The binder covers two neighbouring surfaces of a BLUF domain-containing protein from Azospirillum: the exposed face of a helix, and the edge of a strand with the loop leading into it.

Target sequence: MLFIRTDAVASDQELEAPMFLSRLVYFSHPVPLGNADVTDILTKSYANNYLENLTGALFYNGSWFVQVLEGARDIVTQMFLKISADPRHTGVTLMEFGTAQQRLFAEWEMRYIGAGPLQEAIIRKYMPAGFDPTVIAESAAMVRLLRELADATPPDPSPRS

The starting design is a 63-residue minibinder, a long loop followed by two helices: MSSDDFKDLDLSFPRGIRTYEEMYEVLLEIYEKNLKKAEKEGKEEAIKFLKQLFSKMMLVLFN

Modelled complex:
């Protein structure tokens, strides 16, 4: 079957100013996932973000998802409804959904944040028992932590130009 | 899945991709970088995961 969405890479989608820019931050518990499930989650997250002019980040350490989504208010709403209905995680907890003045992950369709040794060292500095989003009271603190974790392993210097 | 094999992967996708050629180059770059690292470190589950991920992405984004 031909991929119906391949034409969505067309340049006419390059710039749409959202009526209202919004940011959403949530965390959740993944159920036990096989490679096919993780592959599906990552592929759809990237494709949807690309197609819908979303930016953001995804943290995954095997026990927790934390995701930031930024874009048009109606699109972010619809995406979160789909995410919250996904049976591959439980305990979906919204930390923030509100108007944003600027994208905090503007360079990224998806900034992936794993929990490698550098991230674990940073996490243990703030949370000696390990990563636990339930003890982070403010979404702004969560986003600052995610950016620090991301910056610990700077992206490959071959960004698209 | 909670394997340590996935913790060091760099699966970030930059914004601003405009053409199929650019998308293909970005996907190959992400794939090859992570595959080399996983092979060097002998992380067989990460190798299997990377192959599945990029096969699916190629199917979804290209013919």
């Amino acid at each position: 079957m031909l991929f119906i969405r391949t034409d969505a890479v067309a340049s006419d989608q390059e710039l749409e100013a959202p009526m209202f820019l919004s940011r959403l931050v949530y965390f959740s518990h993944p159920v036990p996932l096989g490679n096919a499930d993780v592959t599906d989650i990552l592929t759809k997250s990237y494709a949807n973000n690309y197609l819908e002019n979303l930016t953001g980040a995804l943290f995954y350490n095997g026990s927790w998802f934390v995701q930031v989504l930024e874009g048009a208010r109606d699109i972010v709403t619809q995406m979160f409804l789909k995410i919250s209905a996904d049976p591959r995680h439980t305990g979906v907890t919204l930390m923030e959904f509100g108007t944003a003045q600027q994208r905090l992950f503007a360079e990224w369709e998806m900034r992936y944040i794993g929990a490698g040794p550098l991230q674990e060292a940073i996490i243990r500095k703030y949370m000696p028992a390990g990563f636990d989003p339930t003890v982070i009271a403010e979404s702004a603190a969560m986003v600052r932590l995610l950016r620090e974790l991301a910056d610990a392993t700077p992206p490959d210097p071959s960004p698209r130009s | 899945m909670s394997s340590d094999d996935f913790k060091d992967l760099d699966l970030s996708f930059p914004r601003g991709i405009r053409t199929y050629e650019e998308m293909y180059e970005v996907l190959l770059e992400i794939y090859e970088k992570n595959l080399k690292k996983a092979e060097k470190e002998g992380k067989e589950e990460a190798i299997k995961f990377l192959k599945q991920l990029f096969s699916k992405m190629m199917l979804v984004l290209f013919n």

All structures and binding outcomes here come from computation, not from experiment. Each round applies substitutions to the best design so far, called the reference. Residues belong to the binder unless marked as the target's.

## Round 1

Q: Is F13T+P14G harmful or helpful?

A: Harmful, by prediction. In the reference loop, Phe13 rests against target Tyr46 and Met110, its backbone hydrogen-bonded to target Glu109 and Met110, while Pro14 meets target Trp108. The variant cannot be placed reliably. Losing both an aromatic ring and proline's stiffness may unsettle this segment.

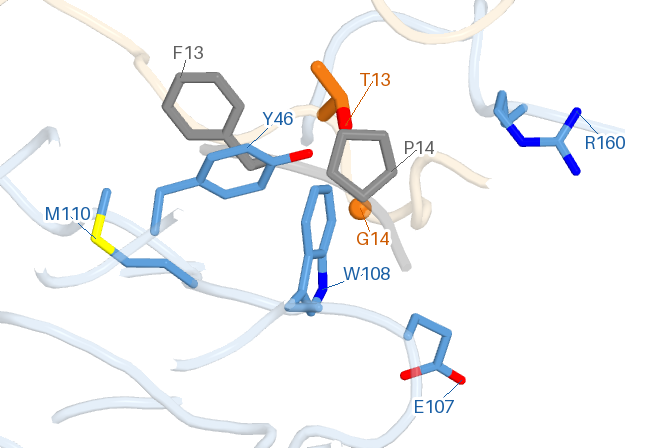
F13T+P14G overlaid on the reference pose near target Tyr46, Trp108 and Met110, with old side chains gray, new ones orange and target residues blue. The close-ups each come from a single predicted structure, whose polar contacts are dashed; the discussion ignores those that don't recur across predictions.

## Round 2

Q: Is the L9F+F13H+G16Q+E22M variant expected to bind less well than the reference?

A: Yes, less well in the model, with no dependable pose. Leu9, Gly16 and Glu22 only graze the target, so replacing the well-packed Phe13 with a more polar histidine is the likeliest cause, though it is not tested alone.

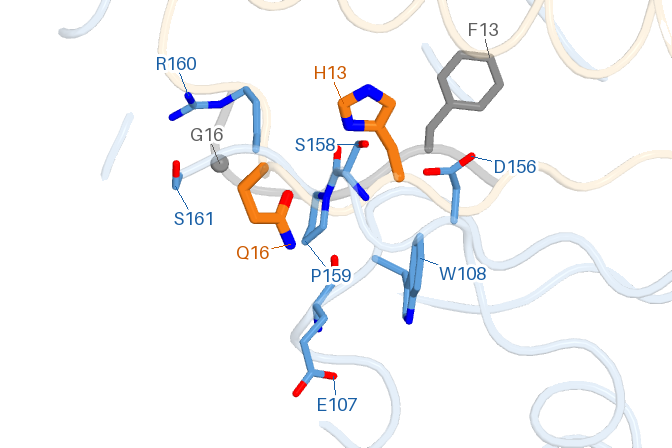
G16Q and F13H overlaid on the reference pose near target Glu107, Trp108 and Arg160.

## Round 3

Q: Would one anticipate a drop in predicted binding from L9I+E22K+E45F+L61F?

A: Yes, it is predicted to bind less well. Leu61, on the second helix, lies against target Tyr46, while the other replaced residues hardly reach the target. The variant's placement is uncertain, so contacts cannot identify the cause.

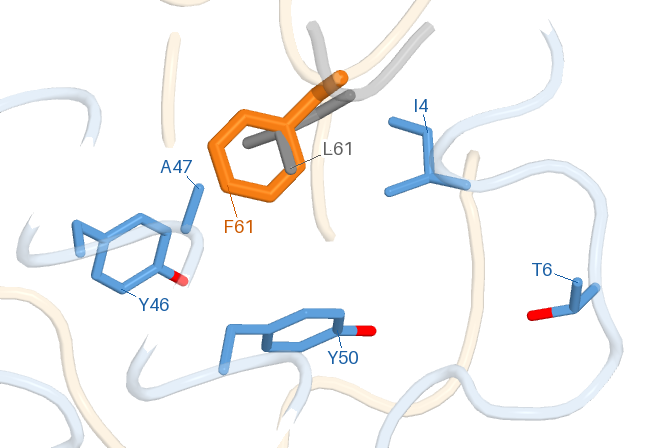
L61F near target Tyr46, Ala47 and Tyr50.

## Round 4

Q: Would E22Q+F49I+L59V be expected to mature affinity?

A: No, predicted affinity stays about flat, and the reference stands. Phe49 spans target Asn35, Val38 and Thr39, whereas the smaller Ile49 keeps only target Asn35. Gln22 and Val59 make no lasting contact. New packing by the loop's Ser3 and Phe6 may compensate.

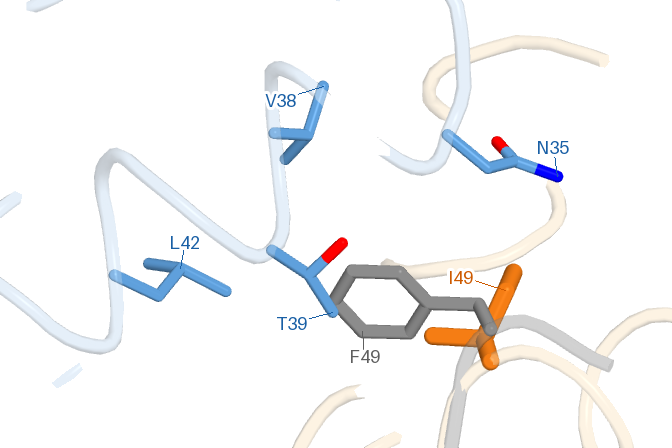
F49I near target Asn35, Val38 and Thr39.

## Round 5

Q: Would L59M+N63F tighten or loosen the modelled grip on the target?

A: Loosen it, the model suggests. Leu59 and Asn63, near the binder's C-terminus, merely brush target Phe3. The variant has no trustworthy pose, which such faint contacts do not explain.

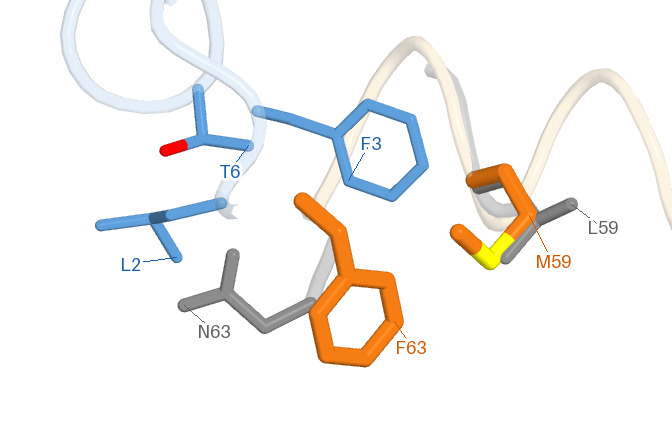
N63F and L59M overlaid on the reference pose near target Leu2, Phe3 and Thr6.

## Round 6

Q: I need a binder at least as good as the reference. Does Q52E+L61F clear that bar?

A: Yes, it is predicted to surpass it by far, and becomes the reference. Leu61 reaches only target Tyr46, but Phe61 covers target Tyr46, Ala47 and Tyr50, a patch suited to a broad aromatic ring. Where Gln52 skims the target helix, Glu52 packs against target Ala36 and hydrogen-bonds to target Thr39. Lys56 gains hydrogen bonds to target Thr39 and the backbone of target Ala36.

This closer fit apparently outweighs the salt bridges lost from Arg15 to target Glu109 and from Lys33 to target Asp156. L61F also appears in the unsuccessful round 3, and neither substitution can take sole credit.

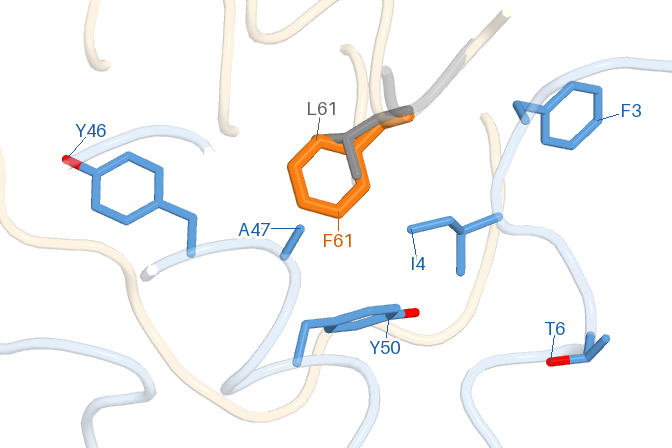
L61F beside target Tyr46, Ala47 and Tyr50.

## Round 7

Q: Is K7D+R18K harmful or helpful?

A: Neither, apparently: predicted binding is similar, and the reference stays. Lys7 has a salt bridge to target Glu120 and a backbone hydrogen bond to target Gly116. Asp7 simply rests on target Ala115 and Gly116, and Lys18 holds no contact. New contacts from Asp10 and Pro14 to the target's tail may offset the losses.

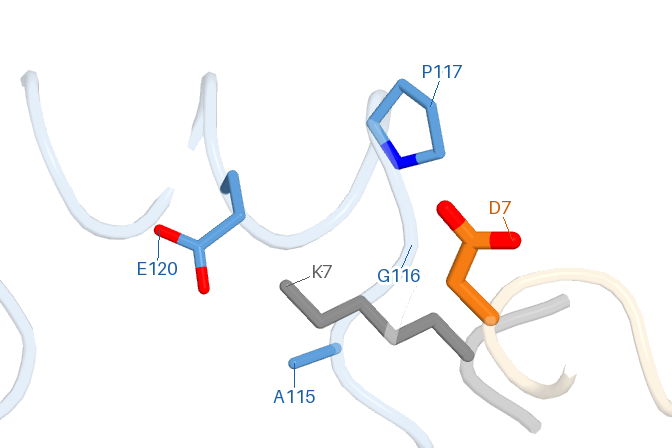
K7D near target Ala115, Gly116 and Glu120.

## Round 8

Q: Is the I17A+R18K+M58I+V60T variant predicted to bind less well than the reference?

A: No, it is expected to bind better, and is carried forward. Ala17 keeps the backbone hydrogen bond to target Tyr50, and Thr60 sits on target Thr43 as the similarly shaped valine does. Lys18 is marginal, and position 58 stays off the interface. These nearly unchanged contacts leave the gain unexplained.

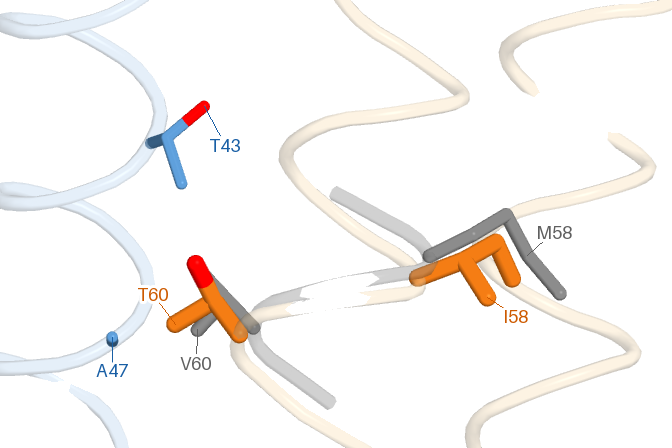
V60T and M58I with target Thr43 and Ala47.

## Round 9

Q: Would one anticipate a loss of computed affinity from E29Q+F49E+E52Y?

A: Yes, a large loss is predicted. Gln29 still meets target Pro159, but Glu49 loses phenylalanine's hold on target Val38 and Thr39, and Tyr52 leaves target Thr39. The binder shifts, breaking the hydrogen bonds of Ala17 and Lys56. A charge at 49 and a bulky ring at 52 may fit this end of the target helix poorly.

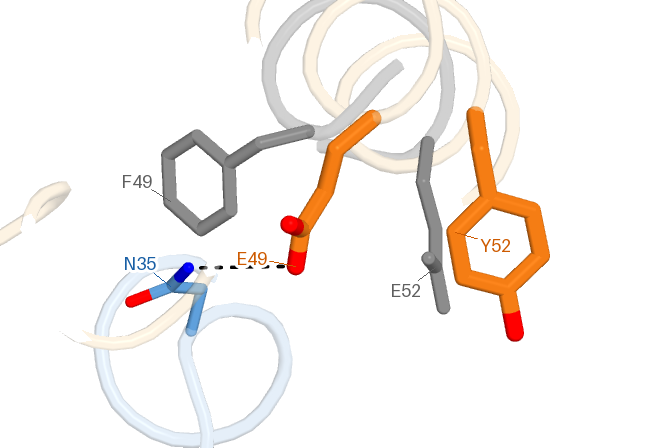
F49E and E52Y near target Asn35, with the old binder overlaid on the new pose.

## Round 10

Q: Would L53R+F61M be considered affinity-maturing, as modelled?

A: No, it sharply erodes predicted affinity, and no reliable pose emerges. Leu53 nestles against target Thr39 and Leu42, where arginine's charge would probably be costly to bury. Met61 also lacks the flat ring that lies against target Tyr46 and Tyr50. Either could be responsible.

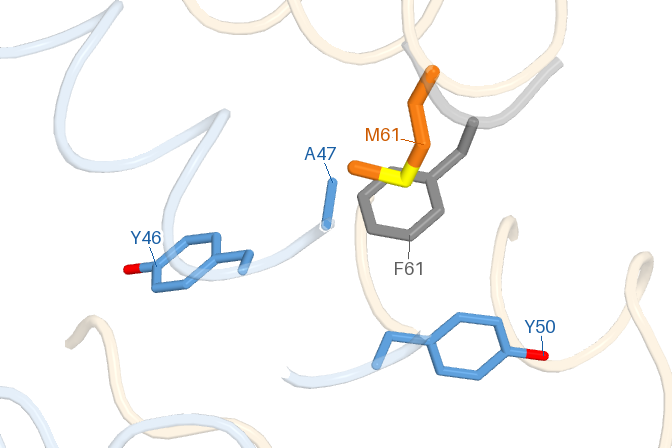
F61M overlaid on the reference pose near target Tyr46, Ala47 and Tyr50.

## Round 11

Q: Would F6S+F13I+A17F+E29N tighten or loosen the computed grip?

A: Loosen it greatly, by prediction. Ile13 preserves the packing partners and backbone bonds of Phe13. However, Ser6 gives up target Tyr60, Phe17 loses the backbone bond to target Tyr50, and Asn29 leaves target Pro159. These scattered losses may add up.

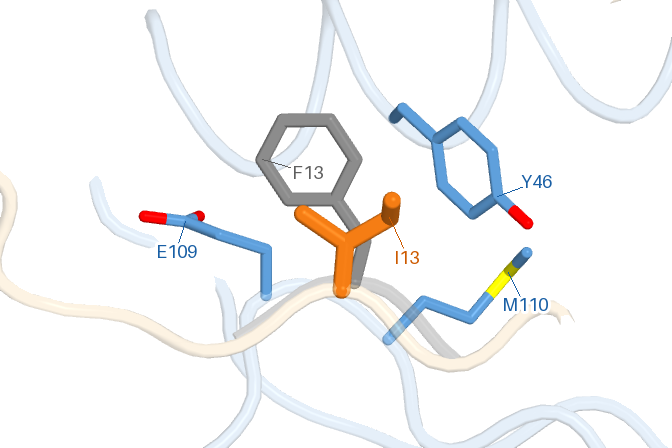
F13I near target Tyr46, Glu109 and Met110.

## Round 12

Q: I need at least a match for the reference. Does K7D+L27I+M57A clear that bar?

A: Yes, it surpasses it in computed binding and becomes the reference. Asp7 lies against target Gly116 and Pro117, replacing lysine's packing on target Ala115 and backbone bond to target Gly116. Ile27 is off the interface, and Ala57 largely surrenders methionine's contact with target Thr43 and Tyr46. The contacts offer no clear reason for the gain, especially as K7D is also part of the neutral round 7.

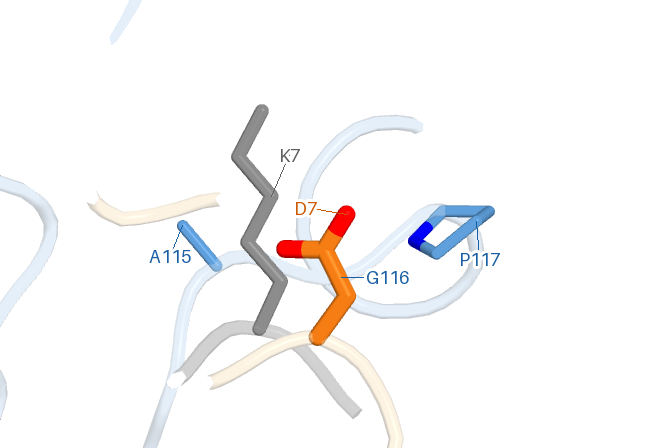
K7D near target Ala115, Gly116 and Pro117.

## Round 13

Q: Is L11I+P14M+L53H harmful or helpful?

A: Very harmful in the model, which cannot settle on a pose. Leu11 contacts target Tyr112 and Tyr46, Pro14 meets target Trp108, and Leu53 touches target Thr39 and Leu42. Reshaping the loop while making position 53 polar may disturb both halves of the interface.

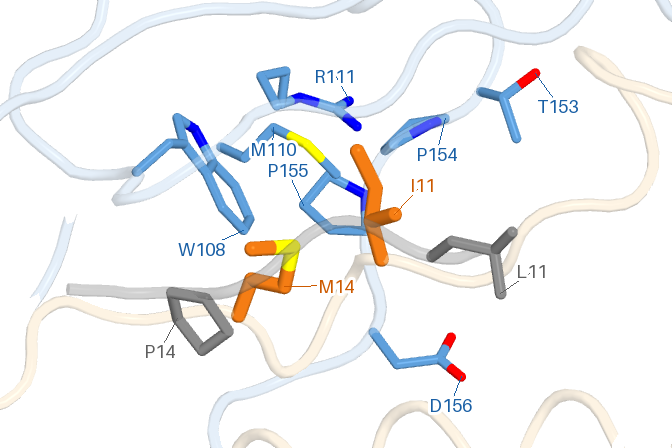
P14M and L11I overlaid on the reference pose near target Trp108, Met110 and Arg111.

## Round 14

Q: Would the L9F+A17G variant be expected to bind less well than the reference?

A: Yes, far less well, as modelled. Position 9 has little contact either way, but Gly17 loses the backbone bond to target Tyr50. Asp7, Glu29 and Lys56 also lose contacts. Glycine's flexibility might loosen the loop, although Phe9 could contribute.

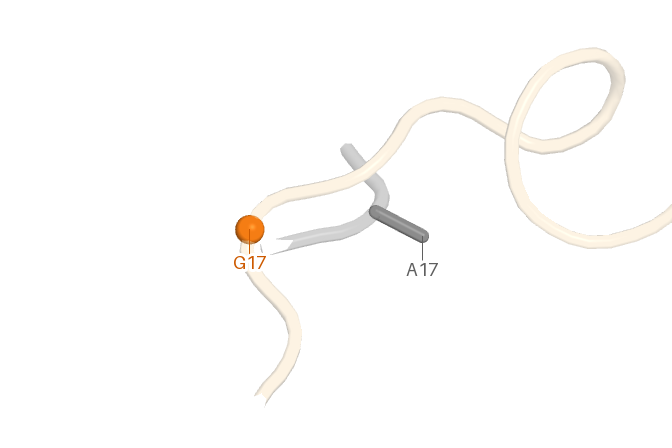
A17G with the old binder overlaid on the new pose and no target residue close enough to draw.

## Round 15

Q: Would one anticipate lower predicted affinity from F6Y+R15S+A17M+E29M?

A: Yes, predicted affinity is far lower. The long Arg15 hydrogen-bonds to target Asn53 and reaches target Thr55 and Arg103. Ser15 loses these, though it still bonds to the backbone of target Ala106 and Glu107. Met17 drops the bond to target Tyr50, and Lys56 trades its hydrogen bonds for a salt bridge to target Asp40. New contacts, from Tyr6 to target Asn35, Val38 and Tyr60 and from Met29 to target Arg160, seem unable to compensate.

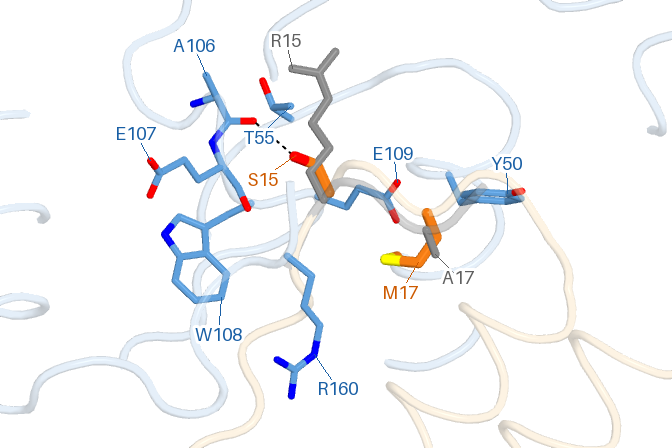
R15S and A17M near target Tyr50, Thr55, Glu107 and Trp108.

## Round 16

Q: Would D8G+A57M be expected to mature affinity?

A: Yes, it improves predicted affinity, and both substitutions are kept. The restored Met57 reaches target Thr43 and Tyr46, where alanine is too short to pack, and Glu52 regains its hydrogen bond to target Thr39. Gly8 only brushes target Ala115, yet may matter, since round 12 improves while removing Met57.

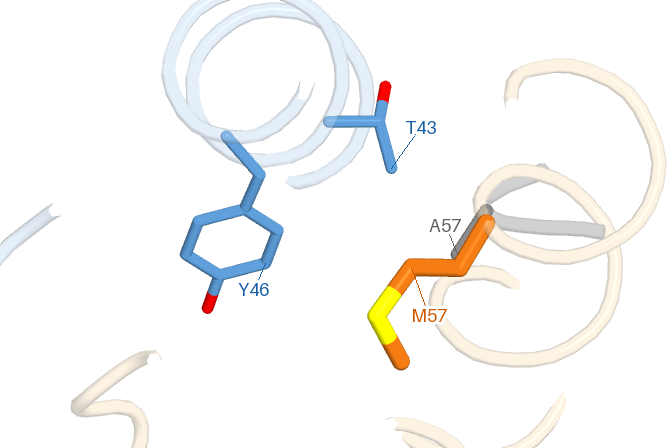
A57M near target Thr43 and Tyr46.

## Round 17

Q: Would F13L+L53F tighten or loosen the modelled grip?

A: It is expected to loosen it greatly. Leu13 retains the contacts of Phe13. The larger Phe53 keeps target Leu42 but exchanges target Thr39 for target Thr43 and Tyr46, and Phe49 and Glu52 lose target Thr39 too. Bulk at 53 may pry the binder and target helices apart there, though F13L could share the blame. New salt bridges to target Arg111 and Asp40 do not rescue the variant.

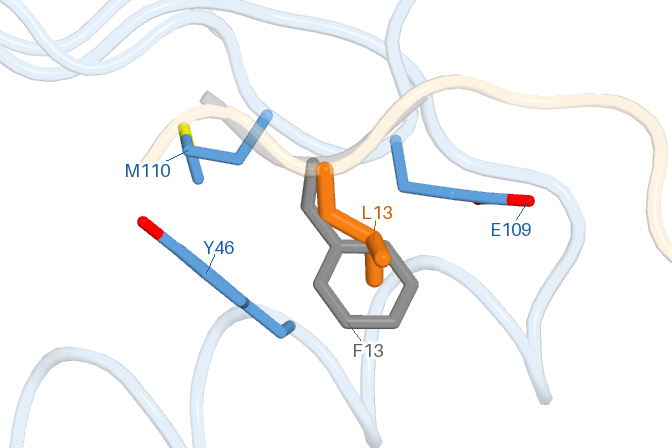
F13L near target Tyr46, Glu109 and Met110.

## What the predictions favor

The best design comes from round 16 and is predicted to bind far better than the start. It carries K7D+D8G+I17A+R18K+L27I+Q52E+M58I+V60T+L61F.

Final sequence: MSSDDFDGLDLSFPRGAKTYEEMYEVILEIYEKNLKKAEKEGKEEAIKFLKELFSKMILTFFN

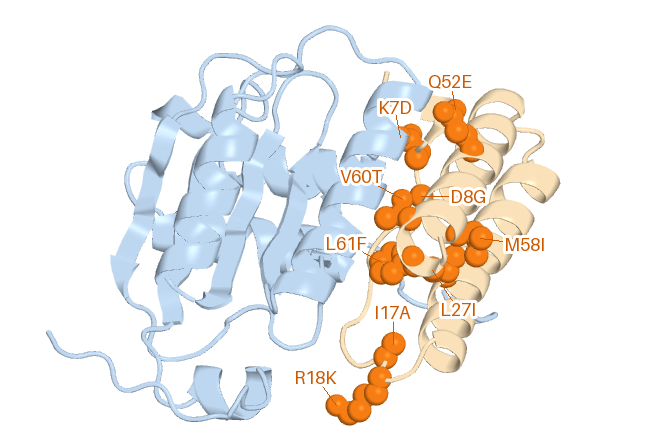
The final complex, with the target pale blue, the binder pale orange and side chains that differ from the start as orange spheres.

Because substitutions always come in groups, preferences at single positions are inferences. Along the target's strand and adjoining loop, the predictions favor keeping Leu11 through Arg15, with backbone pairing, phenylalanine at 13, rigid proline at 14 and arginine's reach at 15. At 17, alanine and isoleucine support the backbone bond to target Tyr50, while variants with glycine, methionine or phenylalanine lose it.

Along the target helix, they favor a hydrophobic residue at 49, leucine at 53, probably methionine at 57, and an aromatic ring at 61, with Glu52 and Lys56 hydrogen-bonding around target Thr39. They disfavor polar residues at 13, charge at 49, and charged, polar or bulkier residues at 53. Extra salt bridges appear to be a poor exchange for a close fit around target Thr39.